The starting design is a nanobody directed at a TfoX N-terminal domain-containing protein from Actinomycetes, and it rests all three CDR loops on a mostly helical patch. Every structure and binding outcome here is computed rather than measured.

Target sequence: MKAHNPHELLARLNEIAAGLPFEVTTRPMMGGFIGYADGKVFVSISSGGLGVKLLPADQERALARPGATRMRHSADQPYSKTYITLSDKDIADDDVLTEWLLLAAKTAPAPKPRKKS

Starting nanobody, numbered sequentially rather than by an antibody scheme: QVQLQESGGGLVQAGGSLRLSCAASGRALRAAPMGWFRQAPGKEREFVAAVRFVSGSTYYADSVKGRFTISRDNAKNTVFLQMNSLKPEDTAVYYCAGDLGPFSLSSPEEYNYWGKGTQVTVSS

Predicted complex (target, then binder):
Amino acid sequence: MKAHNPHELLARLNEIAAGLPFEVTTRPMMGGFIGYADGKVFVSISSGGLGVKLLPADQERALARPGATRMRHSADQPYSKTYITLSDKDIADDDVLTEWLLLAAKTAPAPKPRKKS
Amino acid sequence: QVQLQESGGGLVQAGGSLRLSCAASGRALRAAPMGWFRQAPGKEREFVAAVRFVSGSTYYADSVKGRFTISRDNAKNTVFLQMNSLKPEDTAVYYCAGDLGPFSLSSPEEYNYWGKGTQVTVSS
Repeated sequence: MKAHNPHELLARLNEIAAGLPFEVTTRPMMGGFIGYADGKVFVSISSGGLGVKLLPADQERALARPGATRMRHSADQPYSKTYITLSDKDIADDDVLTEWLLLAAKTAPAPKPRKKS
Repeated sequence: QVQLQESGGGLVQAGGSLRLSCAASGRALRAAPMGWFRQAPGKEREFVAAVRFVSGSTYYADSVKGRFTISRDNAKNTVFLQMNSLKPEDTAVYYCAGDLGPFSLSSPEEYNYWGKGTQVTVSS
């Protein structure tokens, strides 16, 4: 598994985010970042790569592409059931990365309501 | 609420031209690849043309290459199909479609959003 620099992946995500039809925000997590589309989780970044959160049918189609794999944060962790790690070729392609992010944003779960205080 | 609305269909003589329009509403389609498909009676829906958002790259079925031109106006979120040198074999209902994902642009199963279609009839 090729190691990635999570900060470089975050910079790449933010570069594409300017053209997306939704607001992208990110939060740091241990070893990487979590990304949100209009407050809904849709991406995960780690040294294992950039992953997009997809519904099962979309996961099956995604895994048919060359270089797409289920995400894991490290070799000693289980594979994600919902996140697909994008290939470096797909991450570098402005059209393809945009299209992956659109697909993930469609299937992102709604955020839980915040209590007013 | 994503909506696609085709217009510009009609009856035309062989050798003639038509220009189809597809107005897309809804934020989800603003950055998505978009395409045209067609379906003649008794046949499966077939790919005609597609265009990507970021690069503007265009793709055509072999049967229409050189005769049809797809374009898009990203500011108005509208896709066009200029159809020249029309043949009776081009007679079909033409559908606008929007894709969400980096999958095959020519496979109708990969498109998530569809218009209601517009009839194009080419008389001999």

In CDR1, R27 forms a salt bridge with target D38, A31 lies against target P21 and L102, and P33 against target E99. In CDR2, R52 pairs with that same glutamate, while V54 and S55 hydrogen-bond to target D95. In CDR3, P102 meets target R65, E99 and W100, F103 leans on target R61, A62 and L103, and E110 pairs with target R61. Each trial is compared with the reference, the best design so far.

With P33->V in CDR1, the design likely ranks far below the reference as a binder. Proline rests against target E99, whereas the valine variant cannot be placed reliably on the target. The ring may help hold the loop in shape.

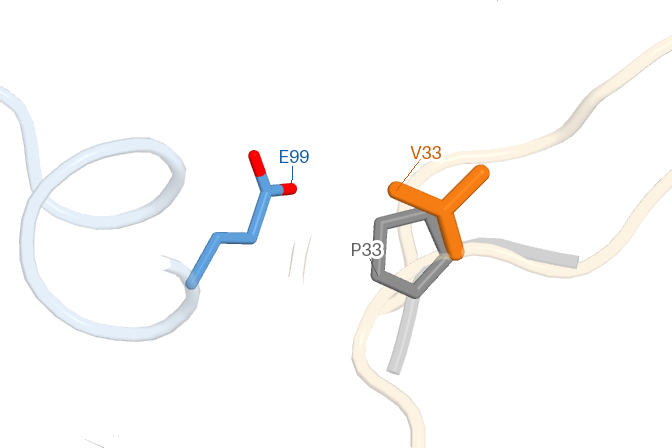
P33->V beside target E99, overlaid on the earlier design's pose, with the old side chain gray, the new one orange and target residues blue. These views use one predicted model apiece and draw its polar contacts as dashes; the text goes by what most predictions agree on, which may be fewer bonds.

The A28->I variant's predicted affinity increases. In CDR1, alanine only grazes target L102, but isoleucine reaches target L102, A105 and K106, probably covering nonpolar helix surface that a methyl group leaves open. Elsewhere, binder L100 settles against target L102 and L103, and binder D99 gains a salt bridge with target R61. This variant becomes the reference.

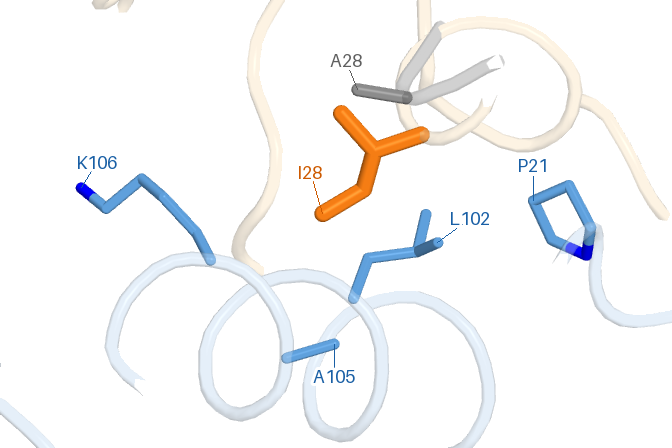
A28->I with target P21, L102, A105 and K106.

Following S55->W, the complex is predicted to be far less stable. Serine hydrogen-bonds to target D95 through both backbone and side chain; with tryptophan, no dependable binding arrangement emerges. Losing the hydroxyl and adding a bulky ring could each be responsible, and serine stays.

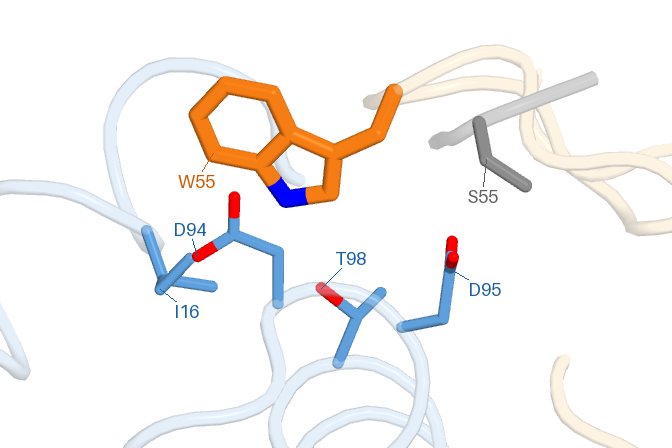
S55->W with target I16, D94, D95 and T98.

Pairing R52->M with V54->T raises a flag for a large predicted affinity loss. R52 supplies the salt bridge to target E99, and V54 lies across target D94, D95 and T98. The double mutant has no clear placement and is dropped. Removing the positive charge is a plausible cause, but this trial cannot separate the two mutations.

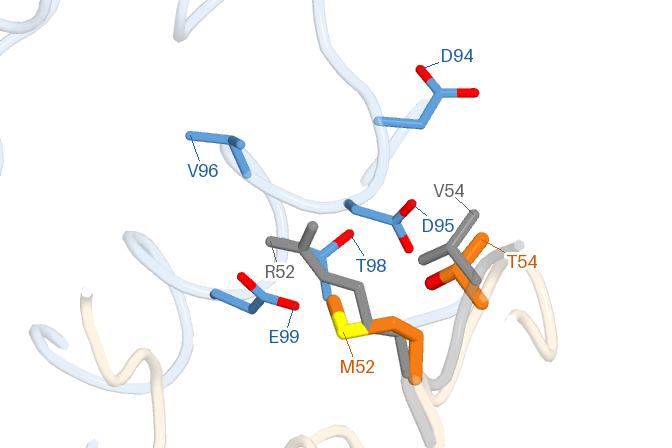
R52->M and V54->T overlaid on the earlier design's pose, with target D94, D95, V96, T98 and E99.

With R52->Y alone, the design likely binds far more weakly than the reference. Tyrosine offers bulk and a hydroxyl but no charge to complement target D95 and E99, and the model finds no convincing fit. The mutation is discarded.

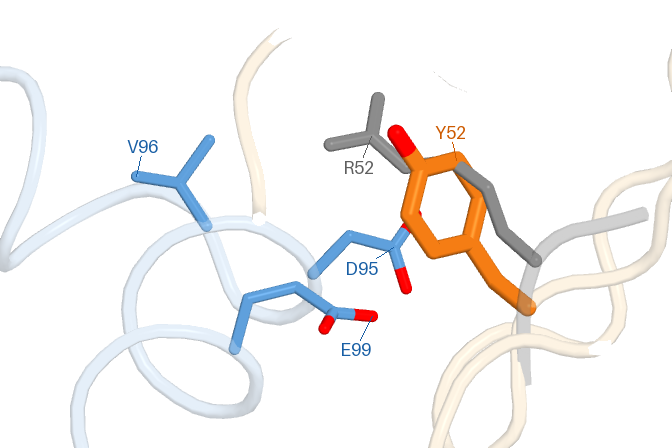
R52->Y with target D95, V96 and E99.

The R52->I variant's computed affinity falls sharply. Short, nonpolar isoleucine cannot replace the salt bridge to target E99, and the binder's position is again uncertain. All three replacements are neutral, which suggests that this acidic patch needs arginine's charge and reach. R52 is retained.

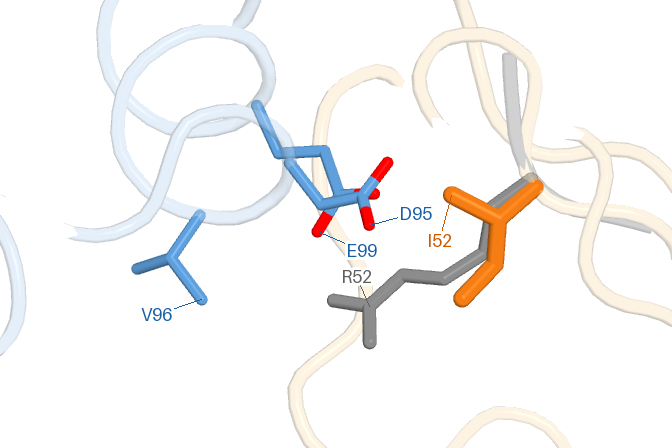
R52->I overlaid on the earlier design's pose, with target D95, V96 and E99.

Following F53->Y and E110->D together, the modelled complex is more stable. In CDR2, F53 brushes target G19 and D95, and tyrosine brushes only the glycine. In CDR3, E110 holds target R61 by a salt bridge and a backbone hydrogen bond, while the shorter aspartate hardly reaches it in this model. These contacts do not explain the gain, and neither mutation can be credited alone. Both enter the reference.

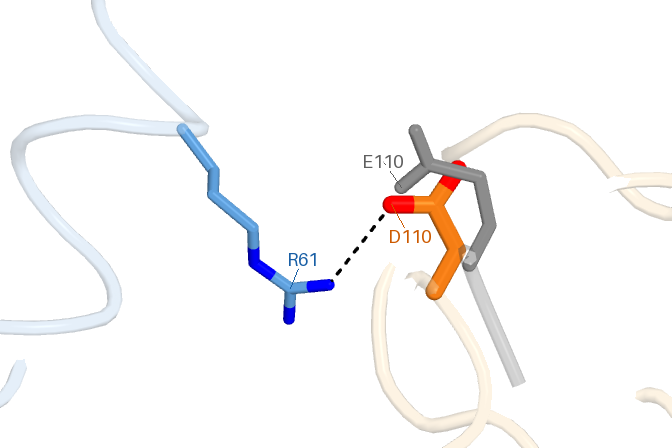
E110->D with target R61.

V54->P registers as a possible no-op for predicted affinity. Valine contacts target D95 and T98, while proline contacts target D94 and D95. Binder I28 also loses its packing against target L102, and binder P102 against target V96. Either compact side chain seems to serve beside target D95, and the reference keeps valine.

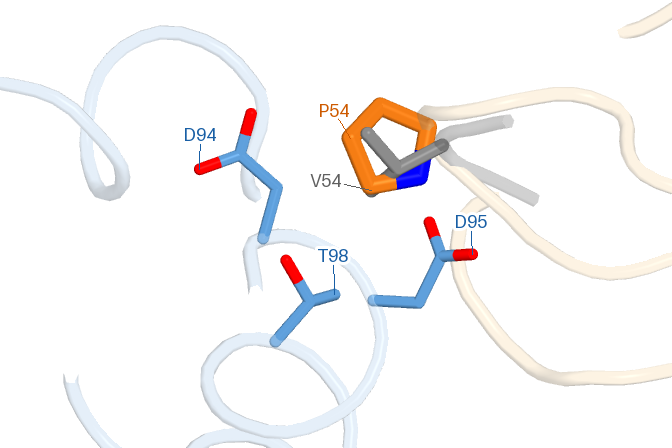
V54->P with target D94, D95 and T98.

With P33->L, the design likely ranks well below the reference, by a wide margin. Although larger than proline, leucine makes only glancing contact with target E99. A bigger nonpolar group apparently cannot reproduce the ring's fit beside this charged residue, so proline remains.

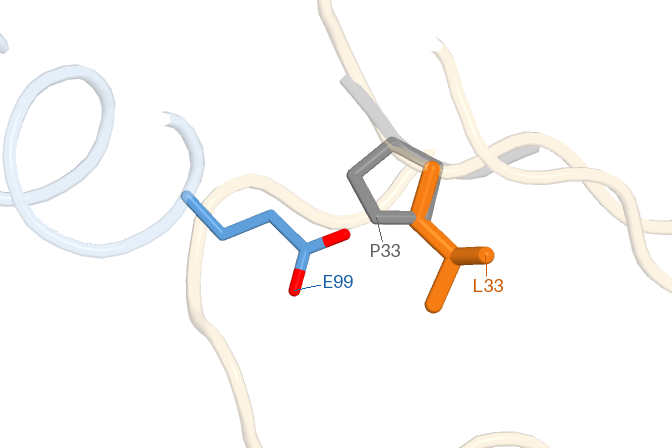
P33->L with target E99.

For the variant carrying G101->H and N112->D in CDR3, predicted affinity decreases. Both original residues have only marginal contacts, whereas histidine presses against target L103 and aspartate forms a salt bridge with target K106. However, binder L100 loses its packing with target L103, and binder P102 with target R65. The new contacts may cost more in the surrounding loop than they return, and the pair is set aside.

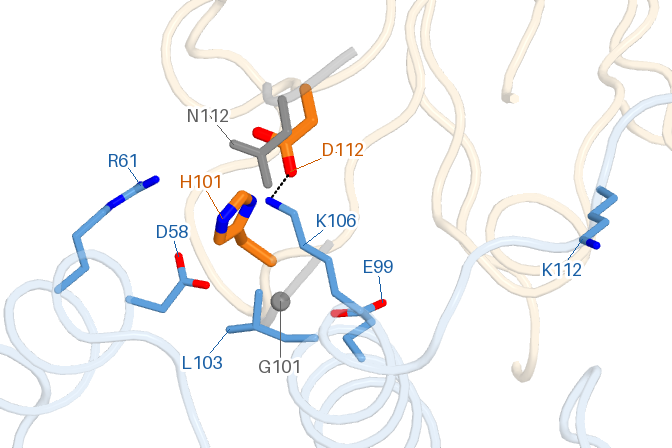
G101->H and N112->D with target D58, R61, E99, L103, K106 and K112.

Following D99->L in CDR3, the complex is expected to be more stable. Binder D99 has no consistent target contact in the current reference, despite its earlier salt bridge, and leucine has none either. The added contact is elsewhere, between binder R30 and target P21. The benefit is thus probably indirect, perhaps through loop shape or the removal of a negative charge. L99 is carried forward.

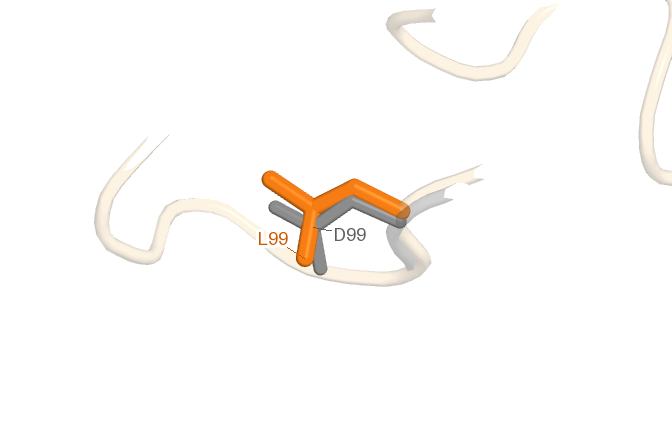
D99->L, with no target residue near enough to be drawn.

P102->W is flagged for a predicted loss of affinity. Proline nestles among target R65, V96, E99 and W100, with a backbone hydrogen bond to the arginine. Tryptophan reaches target A62 but gives up target V96 and that bond. Binder D110 also loses its backbone hydrogen bond to target R61, although binder R27 gains contact with target P21. The large ring may displace CDR3, and it is not kept.

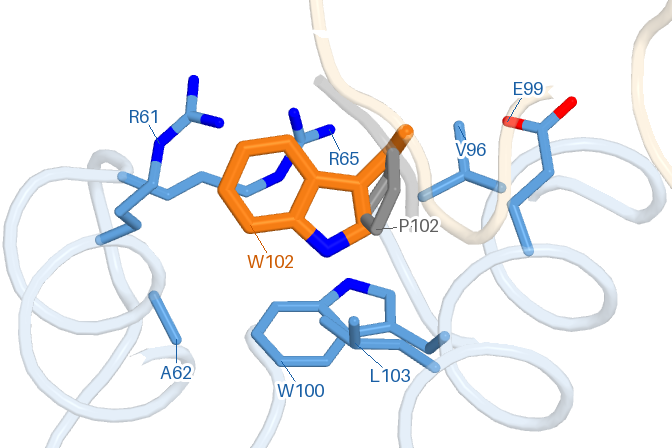
P102->W with target R61, A62, R65, V96, E99, W100 and L103.

With F103->V, the design likely falls far behind the reference as a binder. Phenylalanine spans target R61 and L103, while valine reaches only the arginine. A new backbone-to-backbone hydrogen bond between binder G101 and target E99 does not make up the difference. The ring's reach to the nonpolar leucine appears important, and F103 stays.

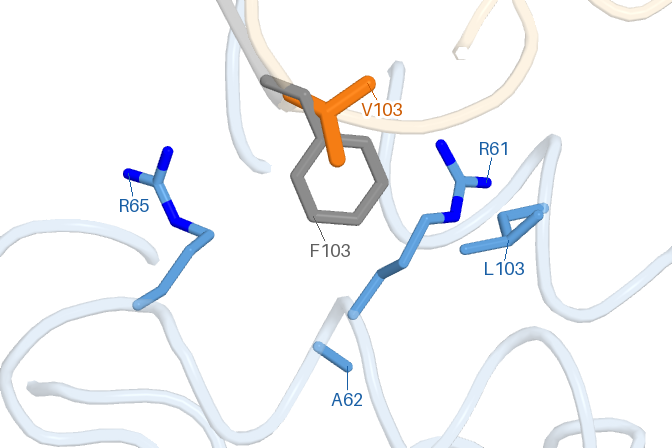
F103->V with target R61, A62, R65 and L103.

The variant combining Y53->H with P102->L has much lower computed affinity. In the current reference, Y53 hydrogen-bonds to the backbone of target G19, which histidine merely skims. Leucine, like tryptophan at that position, loses target V96 and the hydrogen bond to target R65. Again binder D110 loses its backbone bond to target R61 while binder R27 gains contact with target P21. The repeated pattern suggests that proline organizes CDR3, though either mutation could contribute to the drop. Neither is adopted.

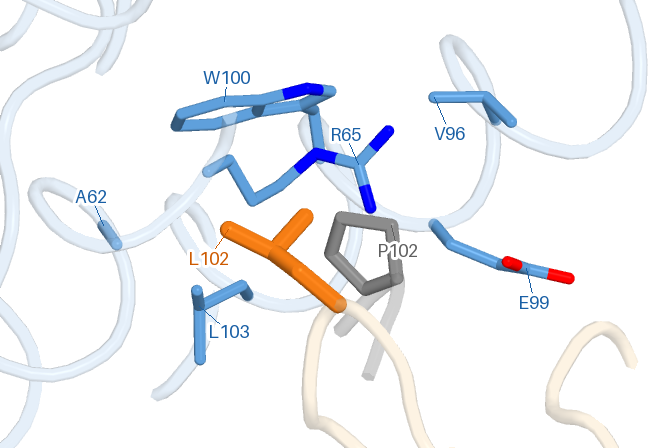
P102->L with target A62, R65, V96, E99, W100 and L103.

Following P33->T, the predicted complex is about equally stable. Threonine replaces proline's packing against target E99 with a hydrogen bond. Binder G101 gains a backbone bond to that glutamate, while binder V54 loses its own to target D95. Threonine is shaped much like valine, so its hydroxyl may be what compensates for the missing ring, although valine was tried in an earlier design. The reference is unchanged.

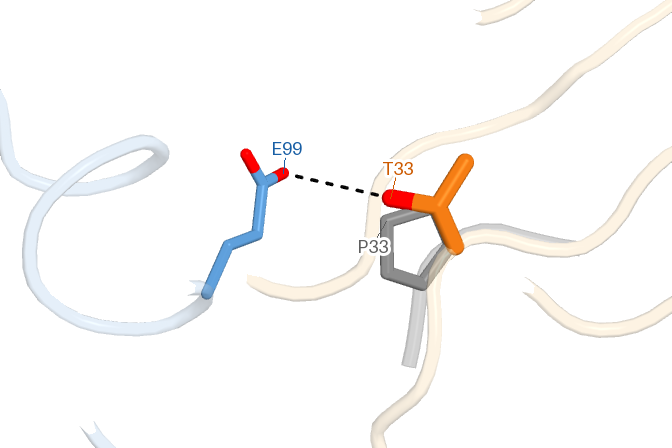
P33->T with target E99.

The best design overall carries A28->I, F53->Y, D99->L and E110->D. It is predicted to bind far better than the start, and its interface is modelled with confidence.

Final sequence: QVQLQESGGGLVQAGGSLRLSCAASGRILRAAPMGWFRQAPGKEREFVAAVRYVSGSTYYADSVKGRFTISRDNAKNTVFLQMNSLKPEDTAVYYCAGLLGPFSLSSPEDYNYWGKGTQVTVSS

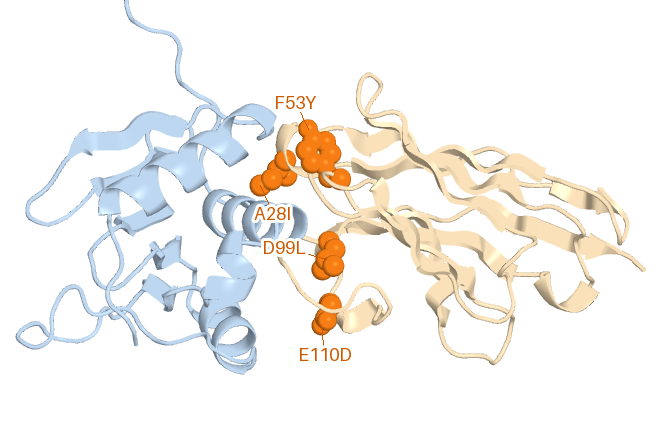
The whole final complex, with the target pale blue, the binder pale orange and side chains that differ from the start as orange spheres.

The predictions favor a binder that meets the target's acidic D95 and E99 with a long, positive R52 and a small, hydrogen-bonding S55. Nearby, binder position 54 accepts valine or proline, and position 33 proline or threonine. In CDR3, they favor P102, fitted against target R65, V96 and W100, and an aromatic F103 spanning target R61 and L103.

Around this core, the models prefer a larger nonpolar side chain at binder position 28, facing target L102, and leucine over aspartate at binder position 99. Binder Y53 and D110 are supported as a pair: in the final model, the tyrosine hydrogen-bonds to target G19, and the aspartate makes both a salt bridge and a backbone hydrogen bond with target R61.

On the binder, the predictions argue against neutralizing R52, putting a bulky ring at 55, placing valine or leucine at 33, enlarging P102 or shrinking F103. They also discourage adding CDR3 contacts at the expense of those the loop already makes.